# Tuning an antibody against an Arm DNA-binding domain

The target is an Arm DNA-binding domain-containing protein from Tannerellaceae, possibly just one domain of it. The binder is an antibody Fv, with VH and VL each numbered sequentially.

Target sequence: MKSTFSVIFYLKRQVVKKDGTVSVMGRITVDGSQTQFSCKLTVDPKLWDTKGGRVTGKSTAALEANRLLVDAHTHQQALSGNHGA

Starting antibody: VH: EVQLQESGPSLVKPSQTLSLTCSVTGDDLGGVGISWIRKFPGNKLEYMGYIDIDNDIYYHPSLKSRISITRDTSKNQHYLQLSSVTTEDTATYYCANDGLDYWGEGTLVTVSA VL: DIVLTQSPATLSVTPGDSVSLSCRASQSVLSFLHWYQQKSHESPRLLIKYADELESGIPSRFSGSGSGTDFTLSINSVETEDFGMYFCQQSRQRSLTFGGGTKLEIK

The site on the target spans strands bearing Tyr10, Arg27 and Gln36, a lysine-rich loop from Lys12 to Gly20, and a helical patch at Pro45 and Lys46. All structures and binding outcomes here are computational predictions, not measurements.

## VH D28W and V32M

Neither Asp28 nor Val32, both in CDR-H1, keeps steady contact with the target. How should this mutant rank against the starting design?

Below it in predicted binding, so the start stays. No reliable pose emerges, and lost contacts cannot explain why. The added bulk may disturb the loop.

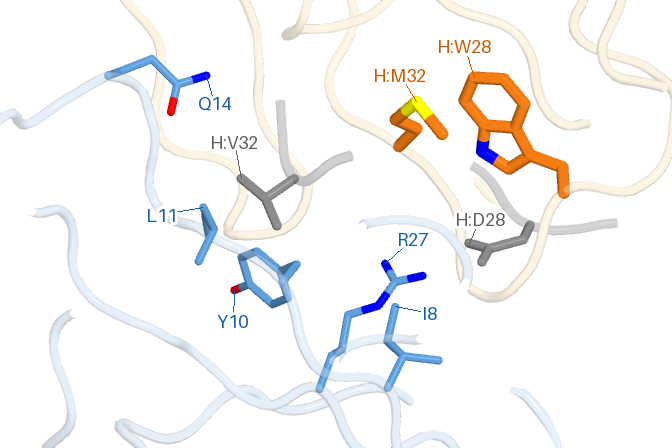
VH D28W and V32M near target Tyr10 and Arg27, with old side chains gray, new ones orange and target residues blue. Dashes in these pictures mark polar contacts in a single prediction; the discussion ignores those that don't recur across predictions.

## VL E53L

Glu53 in CDR-L2 only grazes target Lys46. Could leucine weaken the interaction?

Unlikely; it should strengthen it, and E53L is carried forward. Leu53 packs against Lys46, and VH Asp54 gains a hydrogen bond to target Tyr10. With VL Asp52 already pairing with the lysine's charge, covering its hydrocarbon stem may be more useful than offering another acid.

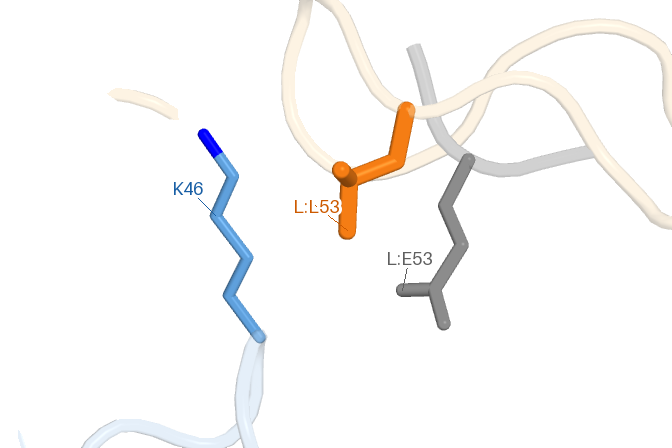
VL E53L beside target Lys46.

## VL R94E

Arg94 in CDR-L3 rests against target Gln14. Does reversing its charge hurt or help?

Neither, by prediction, so the mutation is set aside. Glu94 just brushes target Gln14 and Val15, suggesting that the arginine's packing contributes little.

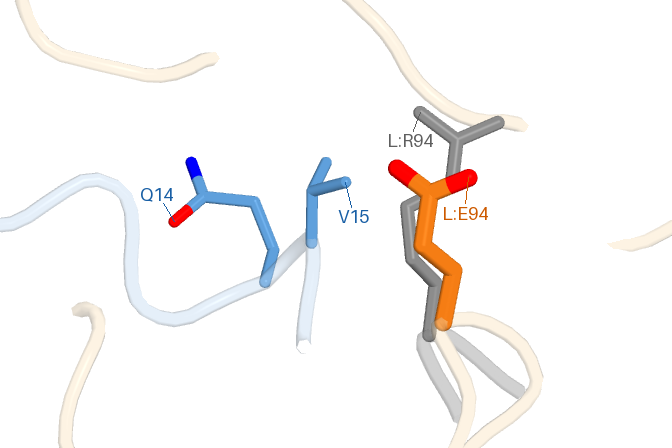
VL R94E with target Gln14 and Val15.

## VL L30Y, Y50T and D52I

Leu30 in CDR-L1 skims target Lys18 and Gly20. In CDR-L2, Tyr50 hydrogen-bonds to target Arg13 and packs on Pro45 and Lys46, while Asp52 forms a salt bridge with Lys46. True or false: this mutant binds less well than the best design so far?

True; predicted binding falls sharply, and the mutant is dropped. It cannot be placed with confidence. Removing both the ring and the acid plausibly undoes the grip on the helical patch, though Tyr30 may contribute.

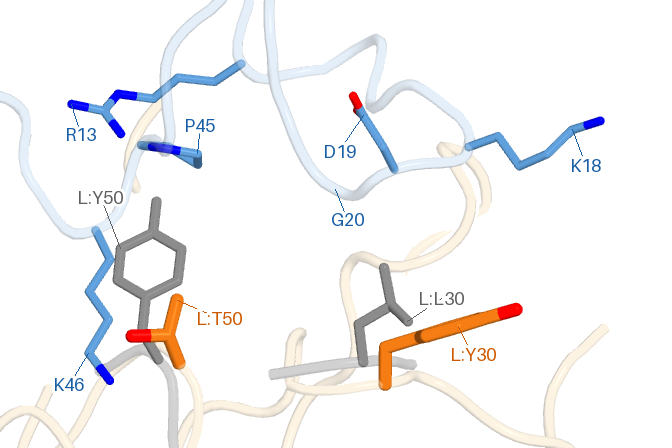
VL Y50T and L30Y laid onto the earlier pose, near target Arg13, Lys18, Pro45 and Lys46.

## VH I53K

Ile53 in CDR-H2 packs against target Tyr10 and Arg27. What does lysine mean for binding?

Predicted binding is essentially unaltered, and isoleucine stays. Lys53 keeps only the Tyr10 contact, where its long stem can probably stand in for a hydrophobic side chain.

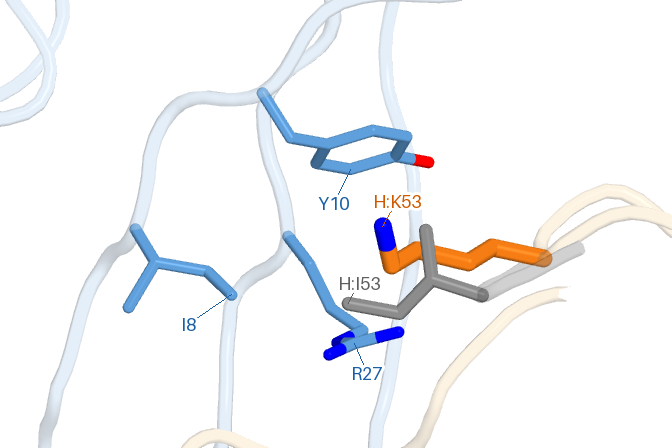
VH I53K with target Tyr10 and Arg27.

## VH D54E and VL R94E

VH Asp54 packs on and hydrogen-bonds to target Tyr10 and forms a salt bridge with Lys12. VL Arg94 lies against target Gln14. Does this pair give the target a stronger partner?

Yes, a stronger one is predicted, and both mutations are kept. Glu54 retains the hydrogen bond and salt bridge and now packs on target Gln36, while Glu94 makes only glancing contact. VH Gly30 loses a backbone hydrogen bond to target Arg27, and VL Arg92 stops packing on target Val16. Since R94E alone was neutral, glutamate's longer reach at VH 54 is the likely benefit.

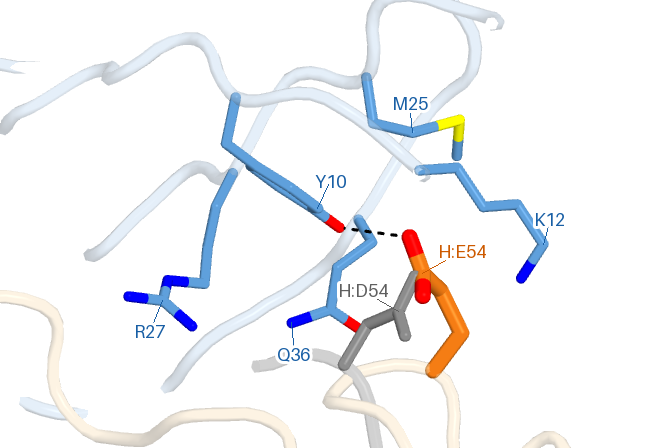
VH D54E among target Tyr10, Lys12 and Gln36.

## VH G31E and VL L53W

VH Gly31 in CDR-H1 lightly touches target Arg27, and VL Leu53 covers target Lys46. Where should this mutant rank?

Far below the best design so far in predicted binding, so it is discarded. Its pose is uncertain. Either larger side chain could crowd the interface, and their effects cannot be separated.

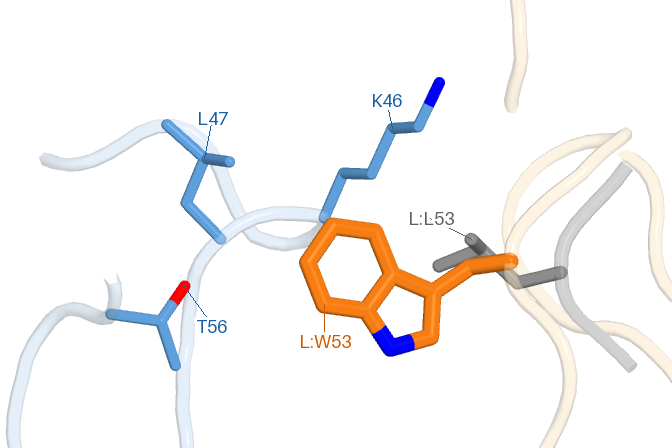
VL L53W near target Lys46, Leu47 and Thr56.

## VH L29F and Y50F with VL D52V

VH Leu29 grazes target Ile8, VH Tyr50 in CDR-H2 packs on target Gln14, and VL Asp52 pairs with target Lys46. Could these mutations weaken the interaction?

Yes, they likely weaken it greatly, and none is kept. No dependable pose appears. Valine cannot form the salt bridge, which is one plausible cause, but either phenylalanine could matter too.

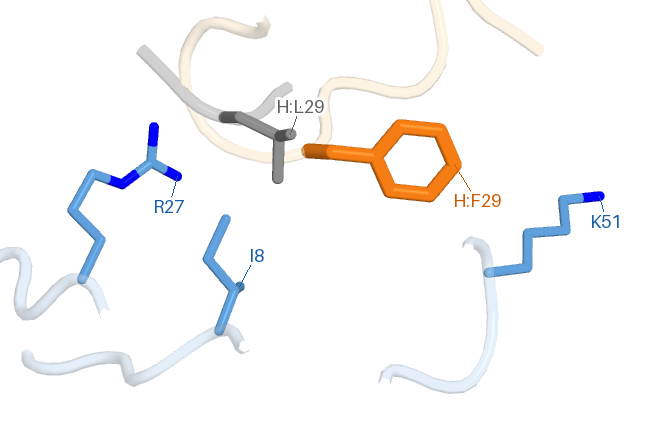
VH L29F near target Ile8 and Arg27.

## VH G30D and Y50P

Gly30 now has no steady target contact, while Tyr50 leans on target Gln14. Do these mutations hurt or help?

They are predicted to hurt badly and are left behind. The complex has no convincing pose. Proline removes the ring and may distort the backbone, while replacing glycine could restrict CDR-H1.

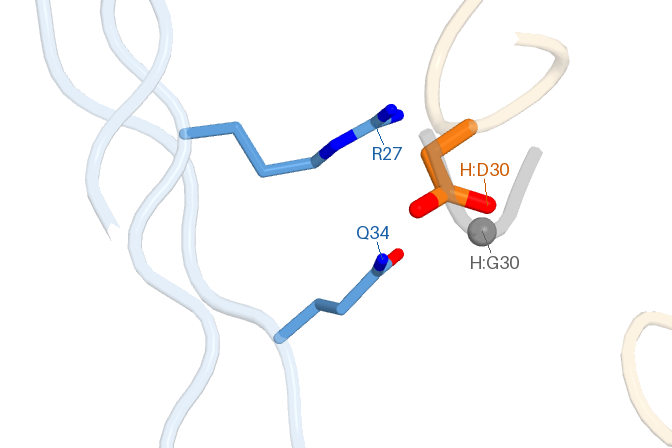
VH G30D laid onto the earlier pose, near target Arg27 and Gln34.

## VH D52Q and VL L53F

VH Asp52 in CDR-H2 forms a salt bridge with target Lys12, and VL Leu53 packs on target Lys46. True or false: this mutant binds less well?

False; it should bind about as well, and the best design so far stands. The pose shifts. Gln52 packs on target Tyr10 and hydrogen-bonds to Arg27, while Phe53 has no steady contact. VH Glu54 loses its bonds to Tyr10 and Lys12, and VH Ile53 moves from Tyr10 to Thr35. New hydrogen bonds, from VH Tyr50 to Lys12 and VH Asp56 to Gln36, may offset the losses.

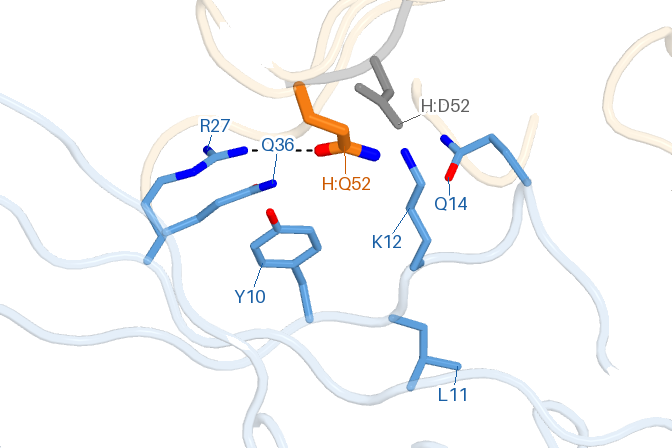
VH D52Q among target Tyr10, Lys12 and Arg27.

## VL L30W and L53D

Leu30 brushes target Lys18 and Gly20, and Leu53 lies along target Lys46. What is the consequence for binding?

Predicted binding is greatly reduced, so both leucines stay. No trustworthy pose is found. Aspartate gives up leucine's nonpolar surface, and tryptophan may be too large beside the target loop.

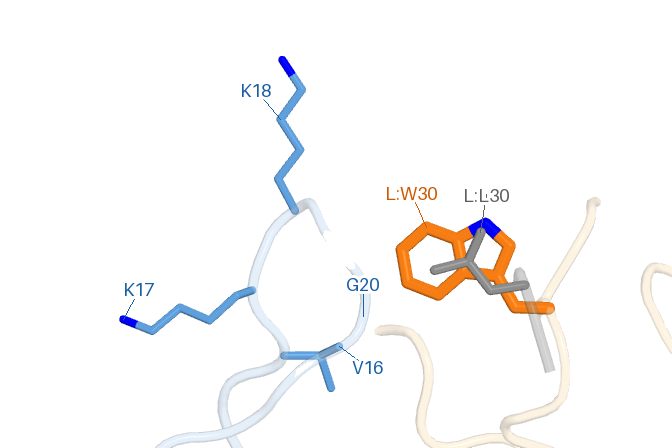
VL L30W near target Val16, Lys18 and Gly20.

## VL Y50E and R92V

Tyr50 engages target Arg13, Pro45 and Lys46. Arg92 in CDR-L3 hydrogen-bonds to the backbone of target Lys18. Is this mutant a stronger partner?

No, it is predicted to be far weaker and is dropped. Its placement is unresolved. Glutamate suits a basic surface in charge but lacks a ring to pack with, and valine's side chain cannot hydrogen-bond. Either loss could be responsible.

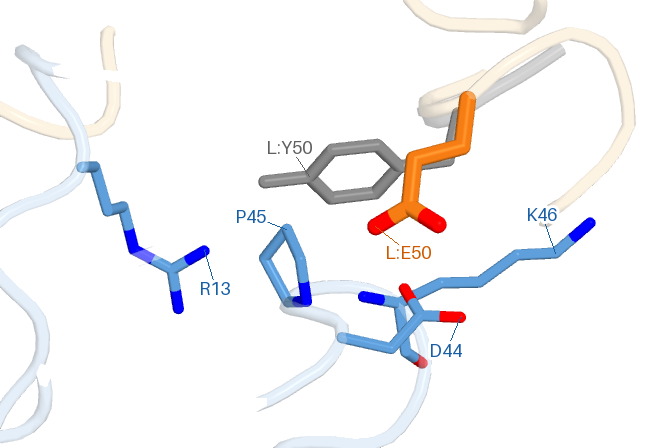
VL Y50E laid onto the earlier pose, near target Arg13, Asp44, Pro45 and Lys46.

## VH L29R and Y50S with VL R92V

VH Leu29 skims target Ile8, VH Tyr50 packs on target Gln14, and VL Arg92 bonds to the target's Lys18 backbone. How should this mutant rank?

Far below the best design so far in predicted binding, and nothing is retained. Again there is no reliable pose. The mutations remove a ring and a hydrogen-bond donor and add positive charge near a basic surface, any of which might hurt.

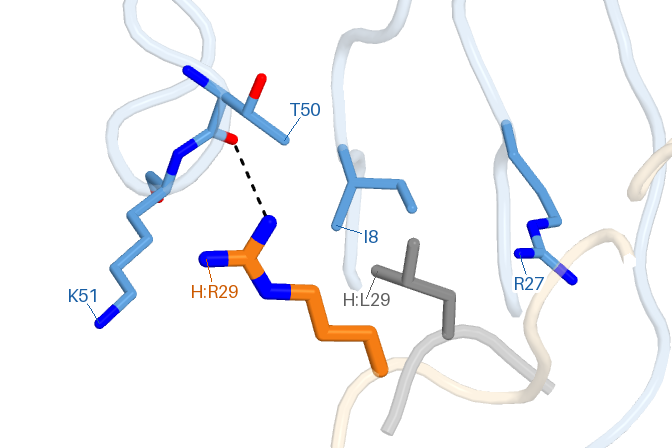
VH L29R near target Ile8, Arg27 and Lys51.

## VH G31D and G33A with VL F32H

In CDR-H1, Gly31 grazes target Arg27 and Gly33 has no steady contact. VL Phe32 in CDR-L1 packs on target Val16, Gly20 and Pro45. Could this set weaken the interaction?

Unlikely; it should strengthen it, and all three are carried forward. Asp31 makes a backbone hydrogen bond with Arg27, and Ala33 brushes target Gln14. His32 preserves the packing and adds a hydrogen bond to the Gly20 backbone, while VL Arg92 gains one to target Lys17's backbone. Adding polar bonds without sacrificing packing probably helps, though no single mutation can take the credit.

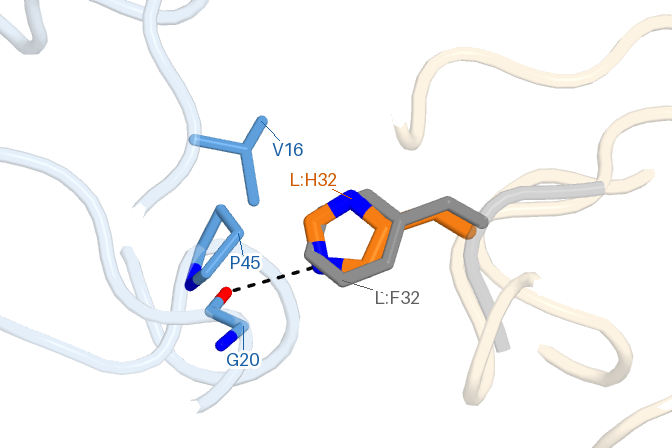
VL F32H with target Val16, Gly20 and Pro45.

## VH Y50T and D52H with VL H32F

VH Tyr50 packs on target Gln14, VH Asp52 pairs with target Lys12, and VL His32 sits against target Val16, Gly20 and Pro45, hydrogen-bonding to Gly20. Do these mutations hurt or help?

They are expected to hurt severely and are discarded. Thr50 has no steady contact, His52 packs on Gln14, and Phe32 keeps the packing without the hydrogen bond. VH Glu54 and VL Glu94 gain contact with Gln14, but the salt bridges to Lys12 from VH positions 52, 54 and 56 vanish, as does VL Arg92's bond to Lys17. Leaving Lys12 unpaired is a likely part of the cost.

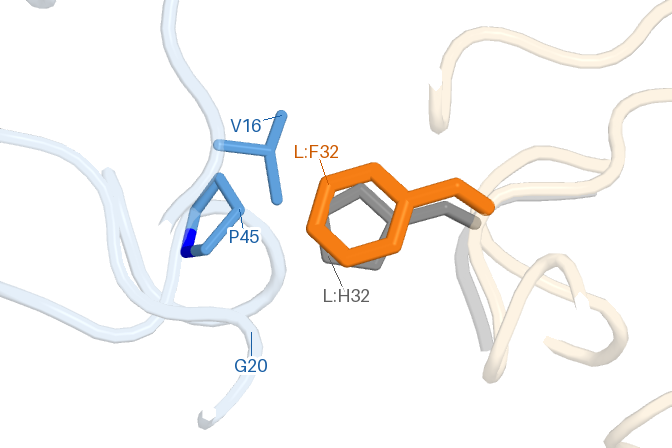
VL H32F against target Val16, Gly20 and Pro45.

## VH I53V and VL L53F

VH Ile53 packs on target Tyr10 and Gln36, and VL Leu53 on target Lys46. True or false: this mutant binds less well?

False; predicted binding is about level, so nothing changes. Val53 keeps the Tyr10 contact but not Gln36, and Phe53 packs on Lys46. Both positions seem to allow some variety in hydrophobic shape.

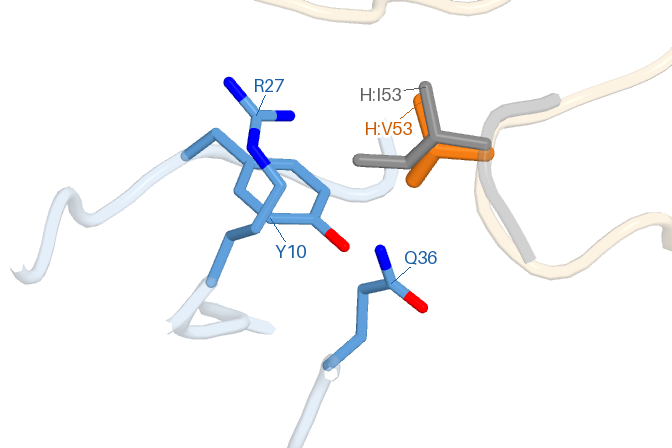
VH I53V near target Tyr10, Arg27 and Gln36.

## VH G99L

Gly99 in CDR-H3 lightly touches target Arg13. What does leucine do to binding?

It greatly reduces predicted binding, so glycine stays. The antibody adopts a different pose, with Leu99 against target Tyr10. The original arrangement probably has no room for a bulky side chain here.

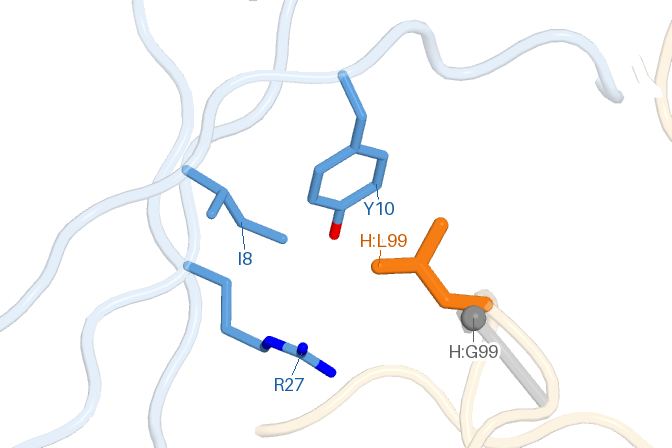
VH G99L with the old binder laid onto the new pose, near target Ile8, Tyr10 and Arg27.

## The resulting antibody

The best design overall carries VH G31D, G33A and D54E with VL F32H, E53L and R94E. Its predicted binding is far better than the start's, with moderate confidence in the modelled interface.

Final sequence: VH: EVQLQESGPSLVKPSQTLSLTCSVTGDDLGDVAISWIRKFPGNKLEYMGYIDIENDIYYHPSLKSRISITRDTSKNQHYLQLSSVTTEDTATYYCANDGLDYWGEGTLVTVSA VL: DIVLTQSPATLSVTPGDSVSLSCRASQSVLSHLHWYQQKSHESPRLLIKYADLLESGIPSRFSGSGSGTDFTLSINSVETEDFGMYFCQQSRQESLTFGGGTKLEIK

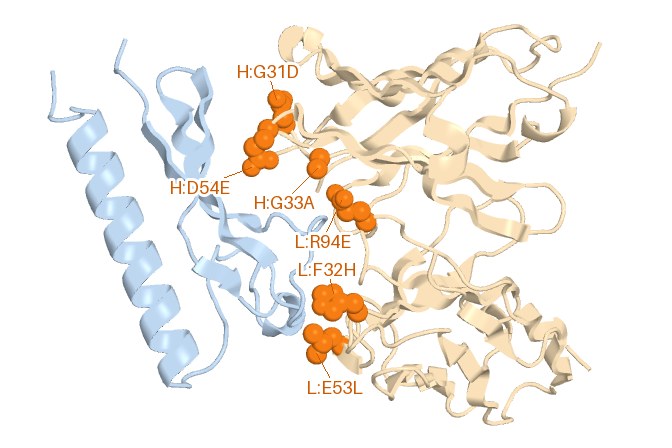
The whole final complex, with the target pale blue, the antibody pale orange and side chains that differ from the start as orange spheres.

## What this target wants

The predictions favor acids at VH 52, 54 and 56 around target Lys12, with glutamate at 54 also reaching Tyr10 and Gln36. VH 53 needs only some hydrocarbon against Tyr10, while VH Leu29 and Asp31 hold Arg27 through backbone hydrogen bonds.

At the helical patch, they favor tyrosine at VL 50, an acid at VL 52 and a hydrophobic residue such as leucine at VL 53. Along the target loop, the preferred design uses VL His32 and Arg92, which both pack and donate hydrogen bonds to the backbone.

Avoid bulk at VH 99. Be wary of replacing Tyr50 in either chain, VL Asp52 or VL Arg92, or of enlarging VL Leu30. Every mutant that did so was predicted to bind far worse, although each carried other mutations too.